The target is an AraC family transcriptional regulator from Actinomycetota.

Target sequence: MASTTPALDTELLRRMRLARDAMDRDWAEPLDVAAVAARAGYSRYHFVRLFHDVYGETPGRYLARRRIERAQDLLRTANLTVTEICMLVGFTSLGSFCTRFKQELGMTPTEFRRRARATDSSAIPGCFVLFWAGGFRKDR

Starting minibinder: SAQEIVSQLMQDNFNDVLRHKLAYLERRRERRRTMGGEERAILDALDEERMEEVNEKYERIFQSLFALWLALA

A model of the two together, with the target as the first chain:
């Protein structure tokens, strides 16, 4: 069945969503783009292009952004070193983590933690919310 | 205050579960570097079972501490 509109194919959207969900599930693991692509039924090159078409960014960039979002959550709520947070969210080098964090947020992880904790006045303990809602309860 | 103490205990236990998760991830990564096949699969499964027991323990602790935190509100 051929599409006569610019709308994306339903099967394509389903496969891209399954790939994204797998990346979200394993967000802390090294990204094997070829393996994720093969699981979705595409070559690496086609998968990266299609993922970008559907989500507006490459799979690698998407995953890095998700990891930085999780790092922000941990910097606000966890009593872990920046190095421990770096490793927990899936970076293998503190240097690359700090570079990417500054690129996304405009400040270092240490500066972010200091500022975020100075302004935190939540009535419900943030660790409870993050544990149940933040994806740290089980697995990764 | 009592409520602040309970909140700190919740924070401590959250940090504990995160440290268990970090140690689990490091063991899993090391097995992927040093072994493969059936041996790795067996050890991964055992370690995952142990991690599930840890998660269950901390869920119960969090549930109890949060109930106490609410009661002190």
């Amino acid at each position: 069945m051929a599409s006569t509109t610019p709308a994306l194919d339903t099967e394509l959207l389903r496969r891209m969503r399954l790939a994204r969900d797998a990346m979200d599930r394993d967000w802390a693991e090294p990204l094997d783009v070829a393996a994720v692509a093969a699981r979705a039924g595409y070559s690496r090159y086609h998968f990266v292009r299609l993922f970008h078409d559907v989500y507006g960014e490459t799979p690698g960039r998407y995953l890095a952004r998700r990891r930085i979002e999780r790092a922000q959550d941990l910097l606000r709520t966890a009593n872990l070193t920046v190095t421990e947070i770096c490793m927990l969210v899936g970076f293998t080098s503190l240097g690359s983590f700090c570079t990417r964090f500054k690129q996304e947020l405009g400040m270092t992880p240490t500066e972010f933690r200091r500022r975020a904790r100075a302004t935190d006045s939540s009535a419900i303990p943030g660790c409870f919310v993050l544990f149940w809602a933040g994806g740290f309860r089980k697995d990764r | 205050s009592a409520q602040e103490i309970v909140s700190q205990l919740m924070q401590d236990n959250f940090n504990d579960v995160l440290r268990h998760k970090l140690a689990y991830l490091e063991r899993r990564r090391e097995r992927r570097r040093t072994m493969g096949g059936e041996e790795r699969a067996i050890l991964d499964a055992l370690d995952e079972e142990r991690m599930e027991e840890v998660n269950e323990k901390y869920e119960r602790i969090f549930q109890s501490l949060f109930a106490l935190w609410l009661a002190l509100a």

Nothing here is measured: all structures and effects on binding are computed predictions.

## Step 1: E59I, F62R

Problem: On the binder's second helix, E59I removes a negative charge and F62R adds a positive one. The parent, here the starting design, has no reliable placement on the target. How do the edits affect binding?

Solution: Unfavourably: predicted binding suffers. The variant has no reliable placement either, so contacts cannot explain why. The parent stays.

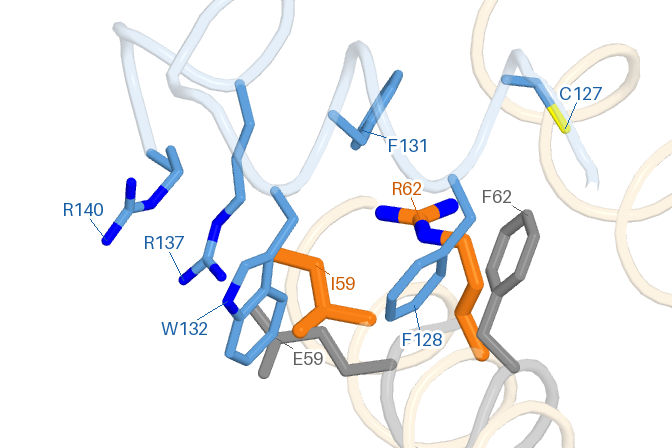
E59I and F62R, with old side chains gray, new ones orange, and target residues including Phe128, Phe131 and Trp132 blue. Dashes in these pictures mark polar contacts in a single prediction; the text follows the consensus of the predictions, so the two can differ.

## Step 2: Q11L, F14M, N15W, E52W

Problem: These edits replace three polar binder residues with hydrophobic ones, and Phe14 with flexible methionine. The old residues have no dependable contacts. Is binding enhanced?

Solution: No, it is predicted to diminish. The extra hydrophobic surface yields no convincing complex to interpret, and the edits are dropped.

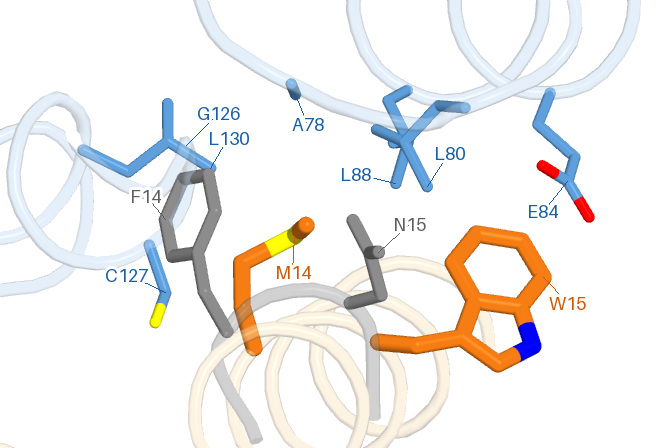
F14M and N15W, with target residues including Ala78, Leu80 and Cys127.

## Step 3: F62H

Problem: Binder Phe62, still without an established partner, becomes the smaller, more polar histidine. How well does this variant bind?

Solution: Probably better than before, by prediction, and it becomes the parent. The binder now has a defined placement, although His62 makes no consistent contact with the target. The benefit may be indirect.

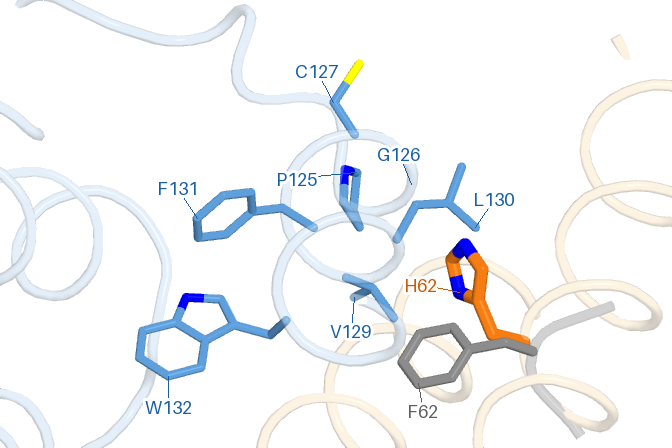
F62H, with target residues including Cys127, Leu130 and Phe131.

## Step 4: F14Y, N15D

Problem: On the first helix, binder Phe14 rests against target Thr77 and Ala78. Binder Asn15 touches target Asn79 and hydrogen-bonds to its backbone. Would the F14Y, N15D variant bind less well than the parent?

Solution: No, it is predicted to bind far better, and both edits carry forward. Tyr14 keeps the old contacts, hydrogen-bonds to target Thr77 and reaches Cys127 and Leu130. Asp15 keeps the backbone bond and adds target Leu80. Binder Arg19 loses its bond to target Asn79, and binder Glu52 leaves target Lys138. Tyrosine's ring and hydroxyl plausibly suit this partly polar patch, but the edits share the credit.

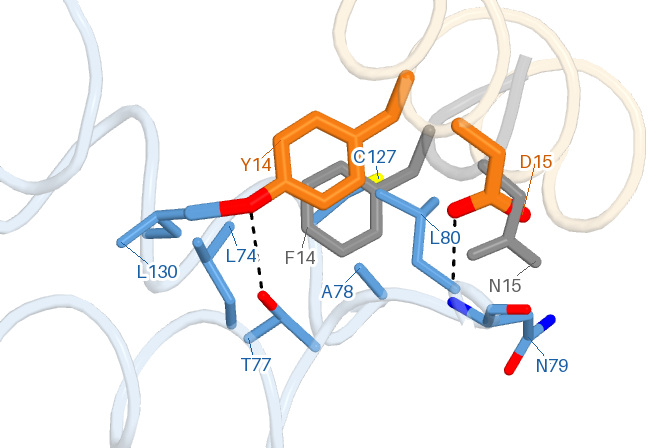
F14Y and N15D, with target residues including Thr77, Asn79 and Leu80.

## Step 5: L25N, Q63M

Problem: Binder Leu25, on the first helix, lies against target Leu88, while binder Gln63, on the second, has no regular partner. What is the effect of making the former polar and the latter hydrophobic?

Solution: Unfavourable: modelled binding suffers, and the parent stays. Asn25 hydrogen-bonds to the backbone of target Leu88, Met63 grazes target Phe131, and binder Leu18 loses target Phe136. The new bond may not repay the lost packing here.

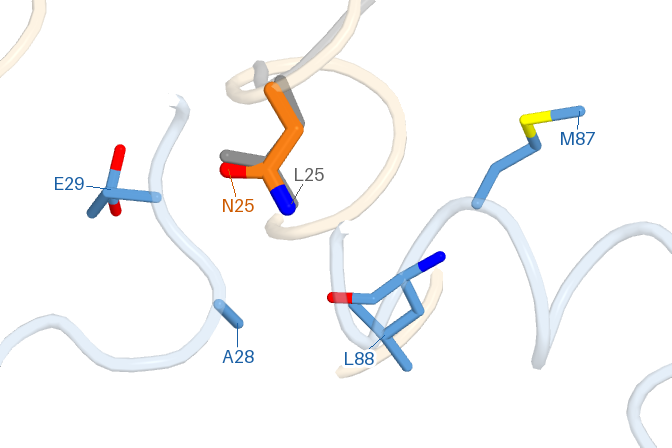
L25N, with target Ala28, Glu29, Met87 and Leu88.

## Step 6: D15N, R28H

Problem: Binder Asp15 engages target Asn79 and Leu80, and binder Arg28 forms a salt bridge with target Glu29. Do D15N and R28H enhance binding?

Solution: No, predicted binding is greatly diminished, and the edits are discarded. No reliable complex remains. Histidine, shorter and mostly neutral, probably cannot sustain the salt bridge, though losing aspartate may also matter.

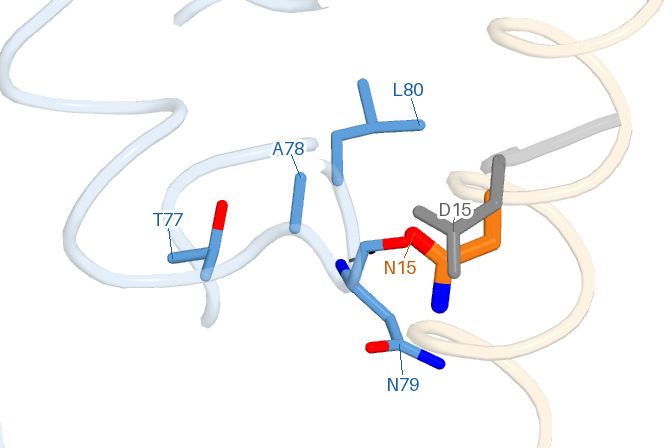
D15N, with target Thr77, Ala78, Asn79 and Leu80.

## Step 7: L25N

Problem: Now L25N comes alone, putting an amide in place of the leucine that meets target Leu88. How well does this binder bind?

Solution: Probably far less well: the prediction no longer settles on a placement, and the parent stays. This parent seems to depend on Leu25's packing. Comparison with step 5 suggests that Q63M softens the damage, so the cost of asparagine depends on other residues.

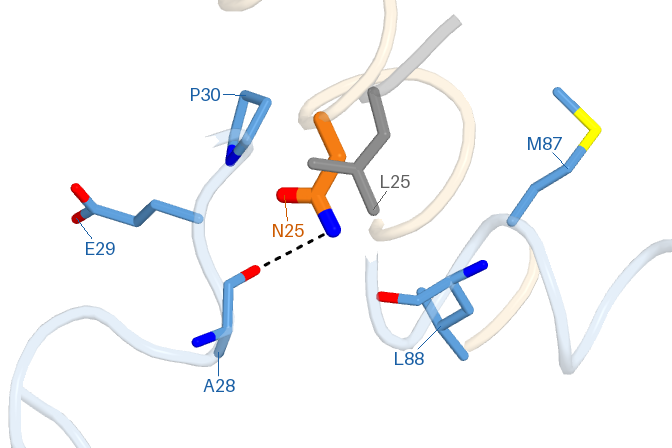
L25N, with target residues including Glu29, Met87 and Leu88.

## Step 8: R19Y, W69L

Problem: Binder Arg19 touches target Leu80 and pairs with the charge of target Glu84. Binder Trp69 covers the target loop at Ala123, Ile124 and Pro125. Would the R19Y, W69L variant bind less well?

Solution: Yes, far less well in the prediction, with no trustworthy placement. Tyrosine cannot form a salt bridge, and leucine offers less surface than tryptophan. Either loss could be responsible, and neither edit is kept.

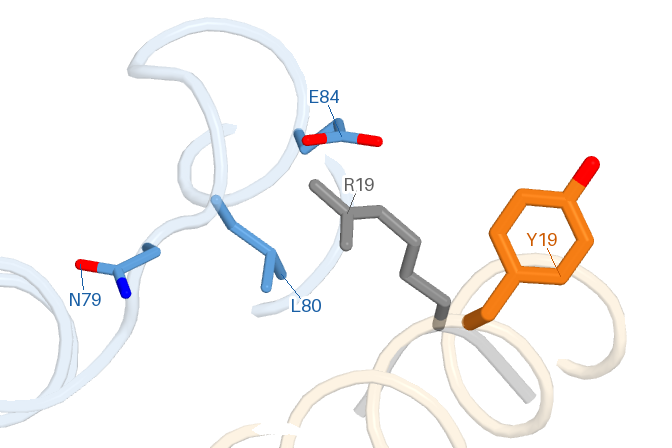
R19Y overlaid on the parent's pose, with target Asn79, Leu80 and Glu84.

## Step 9: Q11S, F66V

Problem: Binder Gln11 hydrogen-bonds to the backbone of target Thr77, and binder Phe66 presses against target Phe128. What is the effect of shortening both side chains?

Solution: Strongly unfavourable: predicted binding suffers badly, the placement becomes uncertain, and the parent stays. Serine may be too short to reach the backbone, and valine too small to replace the ring.

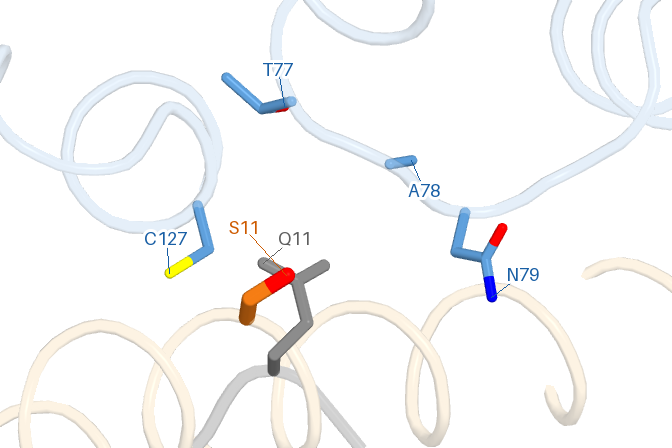
Q11S, with target Thr77, Ala78, Asn79 and Cys127.

## Step 10: L25V, R28H, Y58H, F66M

Problem: Binder Leu25, Arg28, Tyr58 and Phe66 contact target Leu88, Glu29, Phe131 and Phe128, respectively. Is binding enhanced by replacing all four?

Solution: No, computed binding falls sharply, and the edits are dropped. Val25 meets target Met87 instead, while His28, His58 and Met66 find no lasting partners. Binder Leu18 and Leu22 also lose target Leu88. The cost probably reflects losing a salt bridge along with packing on both helices.

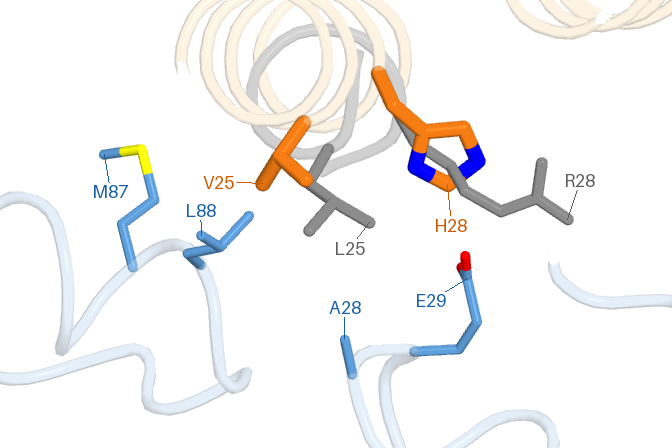
L25V and R28H, with target Ala28, Glu29, Met87 and Leu88.

## Step 11: Q11D, Y14L, D15N, K57E

Problem: Binder Gln11, Tyr14 and Asp15 all hydrogen-bond to target Thr77 or Asn79, whereas binder Lys57 has no stable contact. After these four edits, how well does the binder bind?

Solution: Probably much less well, with no dependable complex predicted, so the parent stays. Leucine lacks tyrosine's hydroxyl, and aspartate cannot donate a hydrogen bond as glutamine can. Both changes could undo the hold on target Thr77, though no edit is isolated.

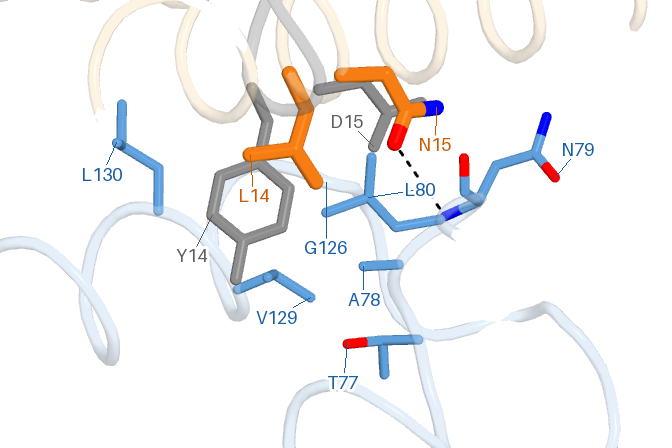
Y14L and D15N, with target residues including Thr77, Asn79 and Leu130.

## Step 12: L25V

Problem: Binder Leu25, in contact with target Leu88, becomes valine, also hydrophobic but shorter. Would this variant bind less well than the parent?

Solution: Yes, it is expected to bind less well and is set aside. The binder shifts, bringing its Val25 and Glu26 against target Met87 and gaining hydrogen bonds to target Asn79. However, binder Asp15, Leu18 and Trp69 lose target Leu80, Leu88 and Pro125, respectively. Even a conservative edit can apparently disturb distant packing.

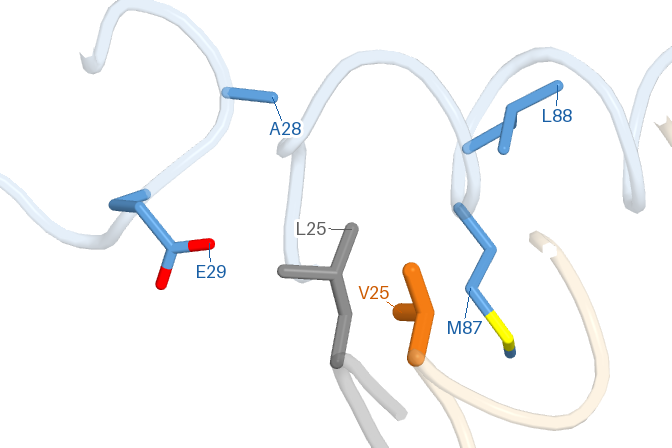
L25V, with target Ala28, Glu29, Met87 and Leu88.

## Step 13: V17A, K21Q, L25N, E26L

Problem: On the first helix, binder Val17 and Glu26 lack consistent contacts. Binder Lys21 lies against target Leu88 and Phe136, and binder Leu25 against the same Leu88. How do these four edits affect binding?

Solution: Favourably: predicted binding improves, and this variant becomes the parent. The binder shifts, with Ala17 meeting target Phe128 and Leu26 meeting target Met87. Gln21 keeps lysine's partners, while Asn25 only brushes the target. Binder Glu59 gains target Trp132, and binder Phe66 leaves target Phe128.

Small alanine may let the target's ring approach, and leucine should suit methionine better than charged glutamate does. The other three edits together appear to offset L25N, which is damaging alone.

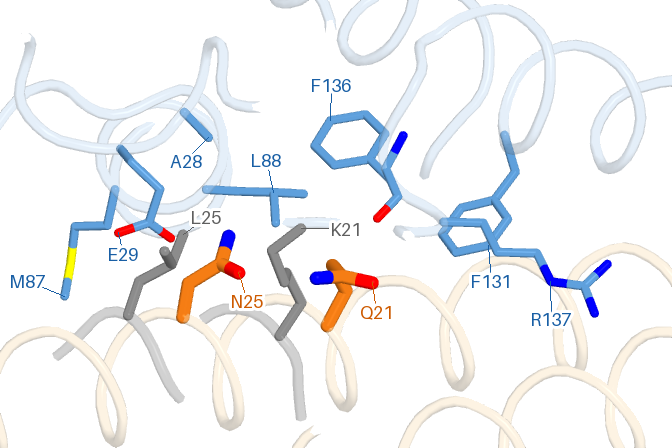
K21Q and L25N, with target residues including Met87, Leu88 and Phe136.

## Step 14: R29I

Problem: Binder Arg29 makes only glancing contact with target Ala28, Met87, Gly90 and Phe91. Is binding enhanced by hydrophobic isoleucine here?

Solution: No, modelled binding is diminished, and Arg29 stays. Ile29 merely skims target Pro30. Such faint contacts explain little, though arginine may better suit an exposed helical position at the interface's edge.

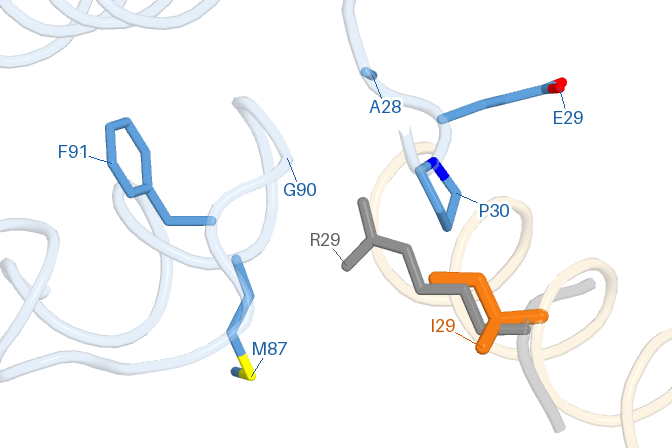
R29I, with target residues including Ala28, Pro30 and Met87.

## Step 15: Q11D, Y14W, D15N, H62F

Problem: Binder Gln11 and Tyr14 hydrogen-bond to target Thr77, and the tyrosine also touches target Ala78, Cys127, Phe128 and Phe131. Binder Asp15 holds target Asn79 and Leu80, and binder His62 meets target Phe128. After these edits, how well does the binder bind?

Solution: Probably far less well, according to the prediction, so the parent stays. Asp11 loses the hydrogen bond. Trp14 keeps its own but trades target Ala78, Phe128 and Phe131 for Leu130 and Phe136. Asn15 loses target Leu80, and Phe62 moves to target Phe131. Contacts gained elsewhere seem unable to compensate for the altered fit around target Thr77 and Phe128.

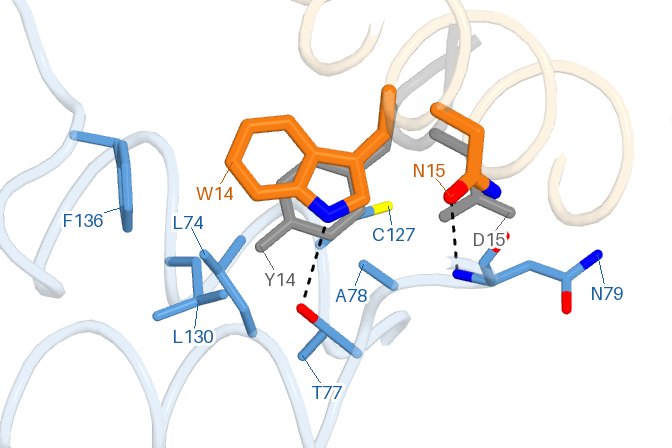
Y14W and D15N, with target residues including Thr77, Asn79, Leu130 and Phe136.

## Step 16: Q11T, Y14I, D15Y, Q21F

Problem: These edits replace binder Gln11, Tyr14 and Asp15, which bond to target Thr77 and Asn79, and binder Gln21, which rests on target Leu88 and Phe136. Would the variant bind less well?

Solution: Yes, predicted binding is far weaker, with no credible placement, and the parent stays. Isoleucine's side chain cannot hydrogen-bond, threonine has less reach than glutamine, and the new rings may crowd the interface. Their separate effects are unknown.

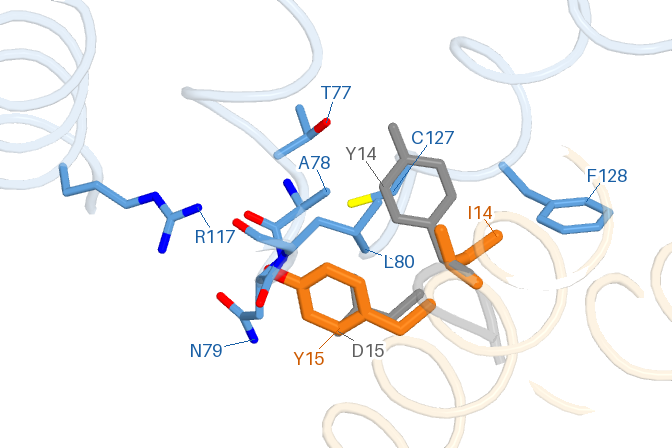
Y14I and D15Y overlaid on the parent's pose, with target residues including Thr77, Asn79 and Phe128.

## What the target wants

The best design comes from step 13 and carries F14Y, N15D, V17A, K21Q, L25N, E26L and F62H. It has a confidently modelled interface and is predicted to bind far better than the start.

Final sequence: SAQEIVSQLMQDNYDDALRHQLAYNLRRRERRRTMGGEERAILDALDEERMEEVNEKYERIHQSLFALWLALA

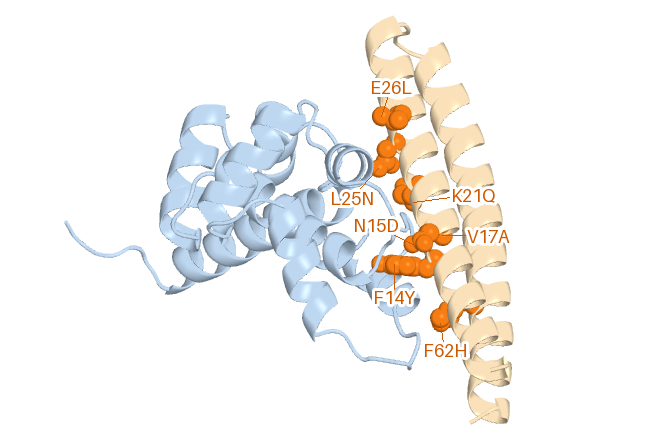
The final complex, with the target pale blue, the binder pale orange and side chains that differ from the start as orange spheres.

The predictions favour a first helix that hydrogen-bonds to target Thr77 and Asn79 through binder Gln11, Tyr14 and Asp15. Beside these, binder Leu18, Gln21, Leu22 and Leu26 cover a hydrophobic surface including target Met87, Leu88 and Phe136, while small Ala17 accommodates target Phe128. Arginines complement the target's acids: binder Arg19 pairs with target Glu84, and binder Arg28 and Arg32 with target Glu29.

On the second helix, the favoured design sets the rings of Tyr58 and His62 against target Phe128, and that of Trp69 against the target loop from Ala123 to Pro125. Binder Glu59 pairs with target Arg137.

The predictions discourage replacing the hydrogen-bonding trio, removing salt bridges or shrinking contacting aromatics, although that evidence comes from combined edits. Single edits argue against isoleucine at binder position 29, and against exchanging Leu25 for valine or asparagine without supporting changes nearby.